# Computational maturation of a nanobody against *Aspergillus* profilin

The target was profilin from *Aspergillus*, a member of a family of small actin-binding proteins. The binder was a nanobody, a single antibody domain that met its target mainly through three loops, CDR1, CDR2 and CDR3. All structures and outcomes described here were computed, and none was measured in the laboratory. Residues were numbered sequentially along each chain as shown.

Target sequence: MNANGAVDHLVTQGFTRAAVYSVTAADFAAQGGDWQAGPSDIRLLIDGFSDPDNVVDRDFTINGSQYTLEVRDETLLYCPSDADTILFAHKNGESIVLGEFIVGALSLKEAELNIKEVAYVMATKRP

Starting nanobody sequence: QVQLVESGGGLVQAGGSLRLSCGASGTDIIVIRMGWYRQASGKQRELVASITLSGRKRYADSVKGRFTISRDNAKNTVYLQMNSLKPEDTAVYYCKALILRDDWMNIYWGQGTQVTVSS

The predicted pose of the binder on its target:
């Protein structure tokens, strides 16, 4: 599964929007559903994986919504917004898989399983 | 069952203060974000202030420096301290919470409490 396949899969599973970014370049590799994010907001999110204490108190804007960072573990972040959306981000090696969904569209467990599954399949580079 | 219970509204003269409170009740809940919204007659509901589980606060520009949001995580309760009240602050104030229970996040609203600021 490549980055475009990962994004398409997430959108079919109930995410409103999804994207894959390179950790190093902070450049998108794929995006789906009208994804909009600035490079500084993506770098802030990436920094949340390696240096969460410096970013947990900061706002960032993804898809027109302001999110705050909540750290789940070393590889998974979730970020609620005041616009009734949830952003999940999972870091897998040099890629970060991002999914945004409306509150009530997915359970927390479903969102985690789906985002981790596409990240795993991408990392194994299976067709 | 998850419920939000609001209190603290009322009539106050301009320059006065009020403190609103909103408690979330329910078994095995985690309150992810709580906030206050207000709706003046004939207007759309607008965000006043919100606070996350970690304590990150956000305010509408119109209330910055006058209103303070805080939460007591042990009681699942959020407070809005409203100082230097103006007639323009007159509205129904609604508590809103994003609550995680049984792996689902849901949005809950309070019934609203009237705040009236006389000139």
């Amino acid at each position: 599964m490549n980055a475009n396949g990962a994004v398409d899969h997430l959108v079919t599973q109930g995410f409103t929007r999804a994207a894959v970014y390179s950790v190093t370049a902070a450049d998108f590799a794929a995006q789906g559903g009208d994804w909009q994010a600035g490079p500084s907001d993506i770098r802030l999110l990436i920094d949340g994986f390696s240096d969460p204490d410096n970013v947990v108190d900061r706002d960032f804007t993804i898809n027109g919504s302001q999110y705050t960072l909540e750290v789940r573990d070393e590889t998974l972040l979730y970020c609620p917004s005041d616009a009734d959306t949830i952003l999940f981000a999972h870091k897998n090696g040099e890629s970060i898989v991002l999914g945004e969904f409306i509150v009530g569209a997915l359970s927390l467990k479903e969102a985690e399983l789906n985002i981790k599954e596409v990240a795993y399949v991408m990392a194994t580079k299976r067709p | 069952q998850v419920q939000l219970v609001e209190s603290g509204g009322g009539l106050v003269q301009a320059g006065g203060s009020l403190r609103l409170s909103c408690g979330a009740s329910g078994t095995d809940i985690i309150v992810i974000r709580m906030g206050w919204y207000r709706q003046a007659s004939g207007k759309q509901r607008e965000l006043v202030a919100s606070i996350t589980l970690s304590g990150r606060k956000r305010y509408a520009d119109s209330v910055k420096g006058r209103f303070t949001i805080s939460r007591d995580n042990a009681k699942n309760t959020v407070y809005l301290q409203m100082n230097s009240l103006k007639p323009e602050d007159t509205a129904v104030y609604y508590c809103k919470a994003l609550i995680l229970r049984d792996d689902w996040m849901n949005i809950y609203w309070g019934q609203g409490t009237q705040v009236t600021v006389s000139s």

The modelled site on profilin combined two kinds of surface. One was acidic, with Asp57, Asp59, Asp82 and Asp84 within reach of the binder. The other was largely nonpolar, and included Tyr78, Pro80, Ile86, Val103 and Leu108.

In the starting design, three binder arginines and a lysine faced the acidic part. Arg33 in CDR1 paired with Asp82, Arg56 in CDR2 with Asp59, Arg58 in CDR2 with both of these aspartates, and Lys96 in CDR3 with Asp84. The rest of CDR3 covered the nonpolar part through Leu98, Leu100, Trp104, Met105 and Ile107. Asp103 added a backbone-to-backbone hydrogen bond with the target's Leu108.

Each variant below was compared with the best design at that point, called the template.

## 1. Methionine 105 to phenylalanine

This variant carried one mutation in CDR3, methionine 105 to phenylalanine. It far outperformed the starting design in silico and became the new template. Met105 had rested against the target's Tyr78, Ile86 and Leu108. Phe105 kept Ile86 and Leu108, gave up Tyr78, and reached Phe88 and Phe101. The likely reason is that a flat aromatic ring suited a pocket lined with aromatic and aliphatic side chains better than a flexible thioether chain did.

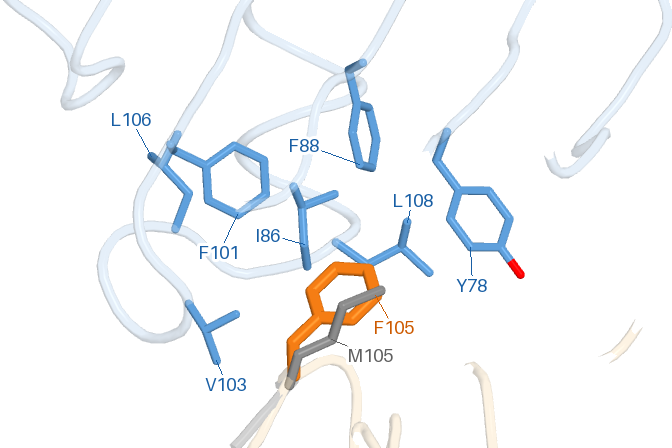
Methionine 105 to phenylalanine, with the old side chain in gray, the new one in orange and target residues Tyr78, Ile86, Phe88, Phe101, Val103, Leu106 and Leu108 in blue. In every panel, a dashed line is a polar contact in that particular model; the description keeps to bonds found in a majority of the models.

## 2. Serine 54 to isoleucine and phenylalanine 105 to tryptophan

Two mutations were combined here: serine 54 to isoleucine in CDR2 and phenylalanine 105 to tryptophan in CDR3. The pair was disfavored by the calculation, and the template was kept. Ser54 had hydrogen-bonded to the target's Glu70 through both its backbone and its side chain; Ile54 lost both bonds and touched Val56 instead. Trp105 kept every neighbor of Phe105 and added Tyr78 and Ser107. The loss of polar contact with a charged glutamate may explain the result, although the contacts cannot rule out a cost from the bulkier tryptophan.

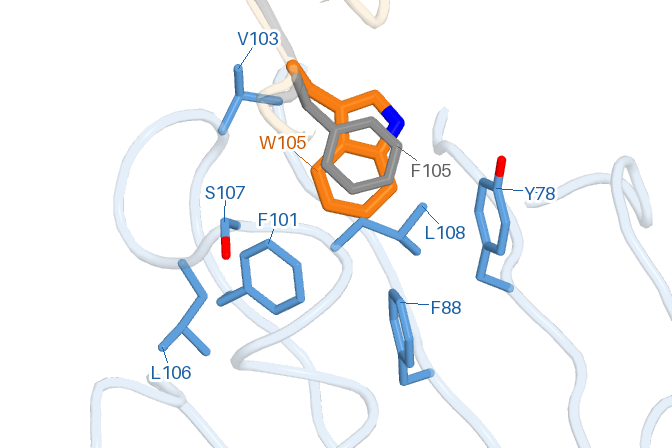
Phenylalanine 105 to tryptophan, with target residues Tyr78, Phe88, Phe101, Val103, Leu106, Ser107 and Leu108.

## 3. Arginine 56 to glutamate and lysine 96 to histidine

This variant joined arginine 56 to glutamate in CDR2 with lysine 96 to histidine in CDR3. The modelled interaction became much weaker, so the mutations were not carried forward. Arg56 had formed a salt bridge with the target's Asp59 and lain along Val56, Asp57, Arg58 and Thr68. Glu56 instead placed a negative charge near Asp57. Lys96 had bridged to Asp84 and hydrogen-bonded to the backbone of Asp82, whereas His96 held no steady contact. Both changes removed positive charge from an acidic surface, which probably accounts for the loss, but their shares could not be separated.

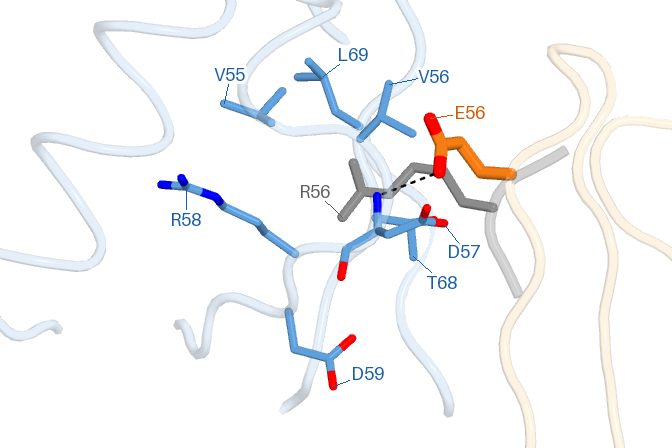
Arginine 56 to glutamate, with target residues Val55, Val56, Asp57, Arg58, Asp59, Thr68 and Leu69.

## 4. Phenylalanine 105 to threonine and asparagine 106 to valine

Both mutations lay side by side in CDR3: phenylalanine 105 to threonine and asparagine 106 to valine. A large loss was predicted, and the template stood. Of the four target residues that Phe105 had touched, Thr105 kept only Ile86. Position 106 had made only slight contact with Val103, and that did not change. The small, partly polar threonine presumably left the nonpolar pocket poorly filled, though the variant did not test it alone.

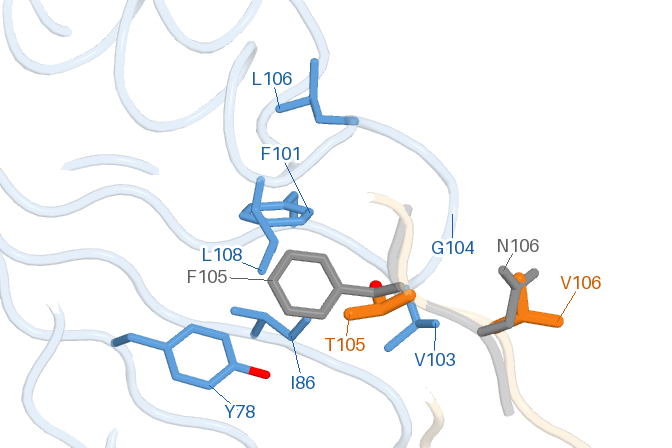
Phenylalanine 105 to threonine and asparagine 106 to valine, with target residues Tyr78, Ile86, Phe101, Val103, Gly104, Leu106 and Leu108.

## 5. Arginine 33 to histidine and arginine 58 to tyrosine

Here arginine 33 became histidine in CDR1, and arginine 58 became tyrosine in CDR2. The variant underperformed in silico and was set aside. Arg33 had paired with the target's Asp82 and hydrogen-bonded to Thr68 and to the backbone of Pro80; His33 kept only a hydrogen bond to the backbone of Ser81. Arg58 had bridged Asp59 and Asp82 and hydrogen-bonded to Gln66 and Thr68, while Tyr58 held no steady contact. The removal of two charged partners from the acidic surface is a plausible cause, with the contribution of each unresolved.

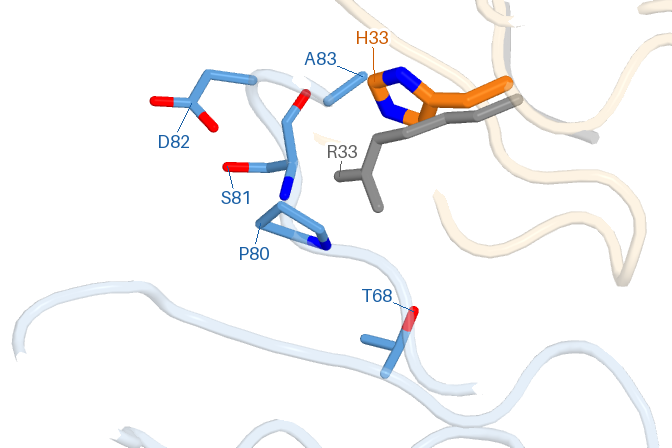
Arginine 33 to histidine, with target residues Thr68, Pro80, Ser81, Asp82 and Ala83.

## 6. Arginine 33 to glycine and isoleucine 107 to leucine

Arginine 33 was changed to glycine in CDR1 and isoleucine 107 to leucine in CDR3. Together they were predicted to impair binding, and the template was retained. Gly33, having no side chain, lost all of the arginine's contacts with Thr68, Pro80, Ser81 and Asp82. Leu107 still touched the target's Asp84 but no longer Val103. The empty space at position 33 was the larger visible change, yet the pairing left its share of the loss uncertain.

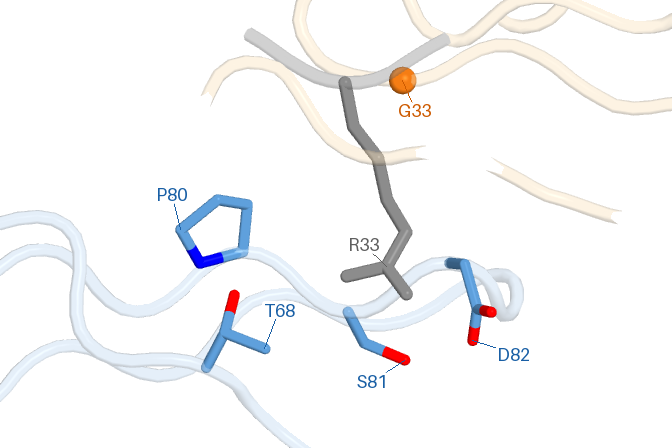
Arginine 33 to glycine, with target residues Thr68, Pro80, Ser81 and Asp82.

## 7. Arginine 56 to glutamate and phenylalanine 105 to leucine

This variant combined arginine 56 to glutamate in CDR2 with phenylalanine 105 to leucine in CDR3. It fell far behind the template in the ranking and was dropped. Neither new side chain was placed reliably enough in the model for its contacts to be read. The reversed charge facing Asp57 and Asp59 and the loss of the aromatic ring may both have contributed, but no structural detail could confirm this.

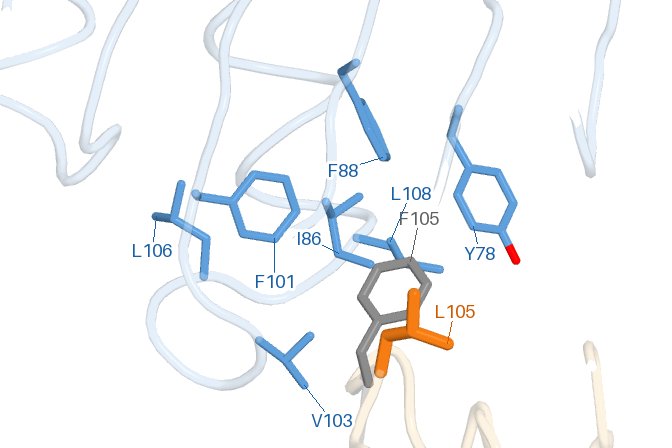
Phenylalanine 105 to leucine, with target residues Tyr78, Ile86, Phe88, Phe101, Val103, Leu106 and Leu108.

## 8. Threonine 52 to alanine and serine 54 to arginine

Two CDR2 mutations were made together: threonine 52 to alanine and serine 54 to arginine. The calculation favored the pair, which was carried forward as the new template. Thr52 had touched the target's Thr68 and hydrogen-bonded to Glu70; Ala52 retained only faint contact with either. Ser54 gave up its hydrogen bonds to Glu70, but Arg54 formed a salt bridge with the same residue and also lay against Val56. The new pairing of opposite charges probably outweighed the lost hydrogen bonds, though the effect of alanine was not isolated.

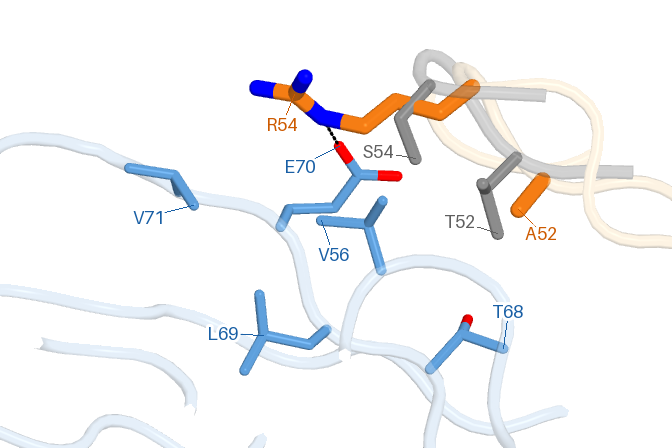
Serine 54 to arginine and threonine 52 to alanine, with target residues Val56, Thr68, Leu69, Glu70 and Val71.

## 9. Aspartate 28 to glycine

A single mutation, aspartate 28 to glycine, was made in CDR1. The predicted binding was essentially unchanged, and the template stayed as it was. Neither Asp28 nor Gly28 held a steady contact with profilin, so a neutral result was consistent with a position outside the modelled interface.

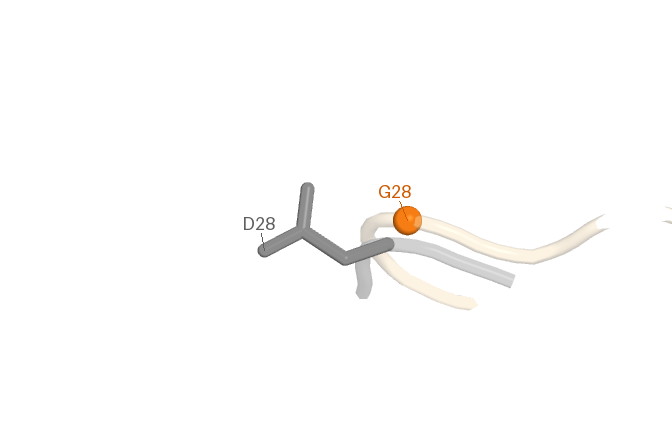
Aspartate 28 to glycine, with no target residue close enough to be drawn.

## 10. Isoleucine 32 to leucine and arginine 33 to isoleucine

Neighboring CDR1 residues were changed: isoleucine 32 to leucine and arginine 33 to isoleucine. The variant was predicted to improve binding and became the new template. Leu32 touched the same target residues as Ile32, Tyr78 and Pro80. At position 33, the salt bridge with Asp82 and the hydrogen bond to Thr68 disappeared, and Ile33 rested against Pro80 and Ser81 instead. Nonpolar contact with the proline may have repaid the lost charge pairing, an option that neither histidine nor glycine had offered to the same degree. The contacts alone would not have settled the outcome.

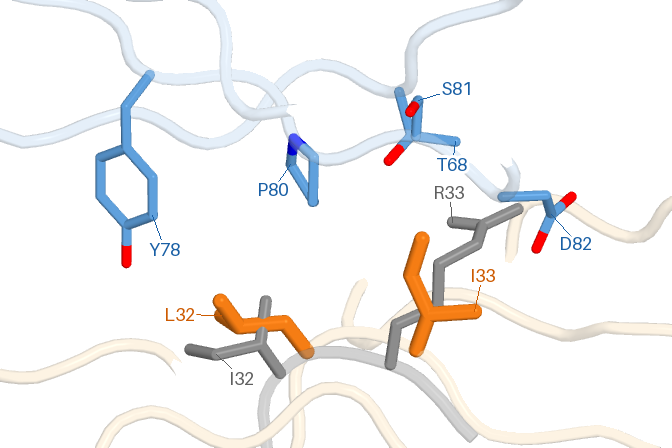
Arginine 33 to isoleucine and isoleucine 32 to leucine, with target residues Thr68, Tyr78, Pro80, Ser81 and Asp82.

## 11. Leucine 32 to aspartate and aspartate 103 to glutamate

Leucine 32 became aspartate in CDR1, and aspartate 103 became glutamate in CDR3. The modelled interaction weakened, and neither mutation was kept. Asp32 gained a hydrogen bond to the target's Tyr78 but lost Pro80 and sat near Glu70, a residue of like charge. Glu103 kept the backbone pairing with Leu108 but lost the hydrogen bonds to Ser107 and to the backbone of Lys109. Charge repulsion at position 32 and lost polar contacts at position 103 were both possible causes.

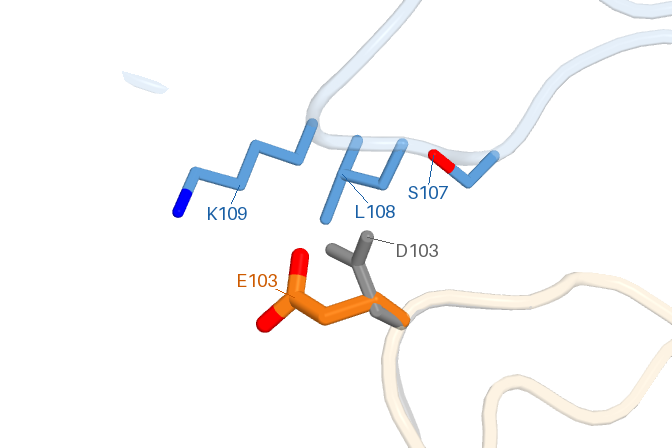
Aspartate 103 to glutamate, with target residues Ser107, Leu108 and Lys109.

## 12. Leucine 32 to phenylalanine and leucine 100 to phenylalanine

Two leucines were replaced by phenylalanine, at position 32 in CDR1 and position 100 in CDR3. The result was a predicted loss, and the template remained in place. Phe32 still touched the target's Tyr78 but exchanged Pro80 for Glu70 and Val71. Phe100 contacted Leu108, just as Leu100 had. The bulkier ring may have fitted less well beside Pro80, but the contacts did not clearly explain the outcome.

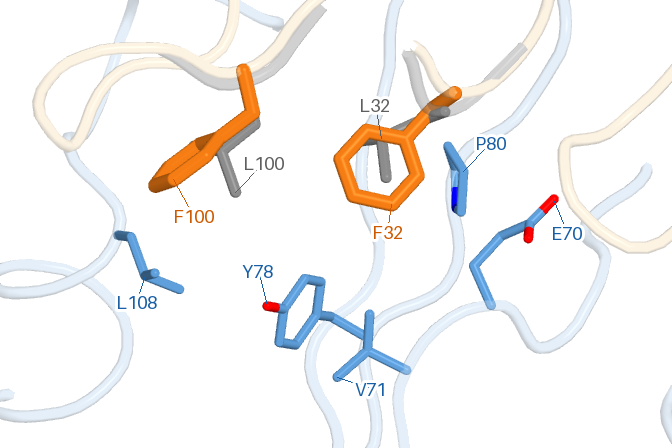
Leucine 32 to phenylalanine and leucine 100 to phenylalanine, with target residues Glu70, Val71, Tyr78, Pro80 and Leu108.

## 13. Serine 50 to arginine and tryptophan 104 to tyrosine

This variant paired serine 50 to arginine in CDR2 with tryptophan 104 to tyrosine in CDR3. It ranked below the template and was not adopted. Arg50 replaced a hydrogen bond to the target's Asp82 with salt bridges to Asp59 and Asp82. Tyr104 kept Ser107 but lost Leu106. The added charge pairing evidently did not secure a gain; the smaller aromatic surface at position 104 may have been one cost.

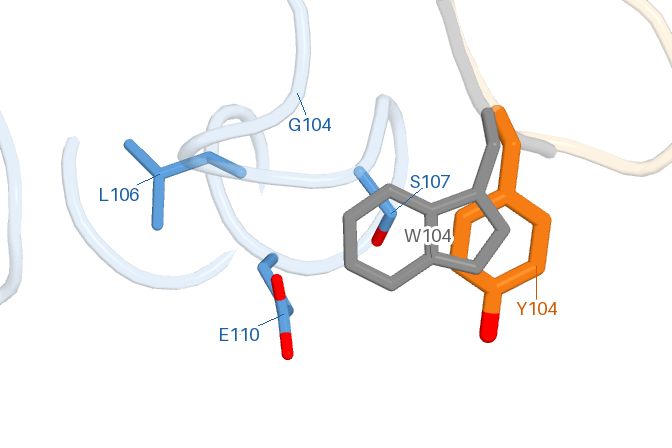
Tryptophan 104 to tyrosine, with target residues Gly104, Leu106, Ser107 and Glu110.

## 14. Lysine 96 to leucine and isoleucine 107 to proline

Lysine 96 was changed to leucine and isoleucine 107 to proline, both in CDR3. The calculation strongly disfavored the combination, and the template was kept. Leu96 lost the salt bridge with the target's Asp84 and the hydrogen bond to the backbone of Asp82, and made no steady contact in their place. Pro107 lost Asp84 and kept only slight contact with Val103. An uncharged side chain could not answer the acidic Asp84, which likely explains part of the loss.

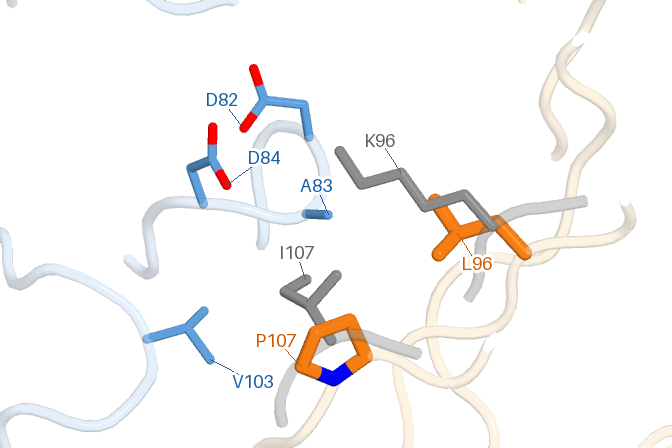
Isoleucine 107 to proline and lysine 96 to leucine, with target residues Asp82, Ala83, Asp84 and Val103.

## 15. Arginine 56 to lysine

The only mutation was arginine 56 to lysine in CDR2. It made no meaningful difference to the predicted binding, and the template was not replaced. Lys56 reproduced the contacts of Arg56: the salt bridge with the target's Asp59 and the contacts with Asp57 and Thr68. Retention of the positive charge probably accounted for the equivalence.

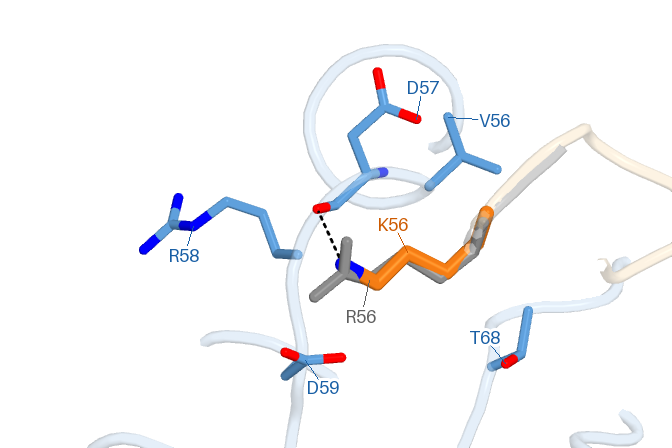
Arginine 56 to lysine, with target residues Val56, Asp57, Arg58, Asp59 and Thr68.

## The final design and what the target wanted

The best design overall was the template set by variant 10. It differed from the start by leucine 32, isoleucine 33, alanine 52, arginine 54 and phenylalanine 105, and its predicted gain over the start was large.

Final nanobody sequence: QVQLVESGGGLVQAGGSLRLSCGASGTDIIVLIMGWYRQASGKQRELVASIALRGRKRYADSVKGRFTISRDNAKNTVYLQMNSLKPEDTAVYYCKALILRDDWFNIYWGQGTQVTVSS

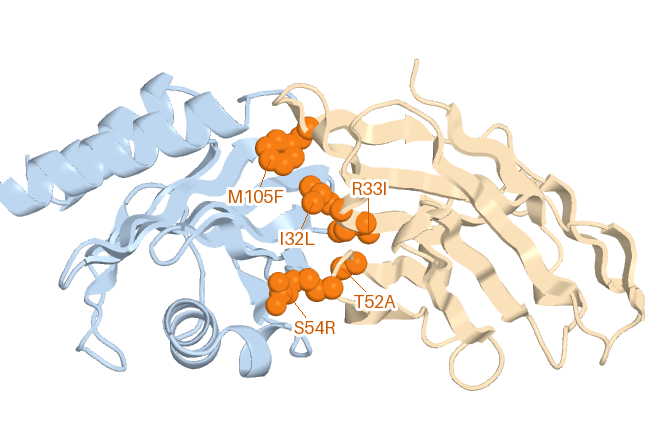
The whole final complex, with the target in pale blue, the binder in pale orange and the side chains that differ from the start as orange spheres.

The predictions favored a binder that matched both halves of the site. For the nonpolar half, the clearest lesson came from binder position 105, where phenylalanine alone brought a large predicted gain over methionine beside the target's Ile86, Phe88, Phe101 and Leu108. Threonine, leucine and tryptophan all ranked lower there, but each was tested with a second mutation. Tryptophan at 104, isoleucine at 107 and leucine at 100 were also best left alone, again on evidence from paired mutations.

For the acidic half, the predictions favored positive charge at several CDR2 and CDR3 positions. Position 56 accepted arginine or lysine equally, facing Asp59, while both variants with glutamate there fell far behind. Lysine 96, opposite Asp84, and arginine 58, near Asp59 and Asp82, appeared valuable, although their replacements were never tested singly. Arginine 54 probably helped by pairing with Glu70.

Positive charge was not a universal remedy. Isoleucine at position 33 came with a predicted gain despite losing a salt bridge, and arginine at position 50 came with a predicted loss despite forming two. In CDR1, leucine 32 and isoleucine 33 together suited the surface around Tyr78 and Pro80. The predictions advised against negative charge near Asp57 and, less certainly, near Glu70, and against small or polar side chains in the pocket at position 105. Position 28 lay outside the contacts and offered little to gain from the one change tried.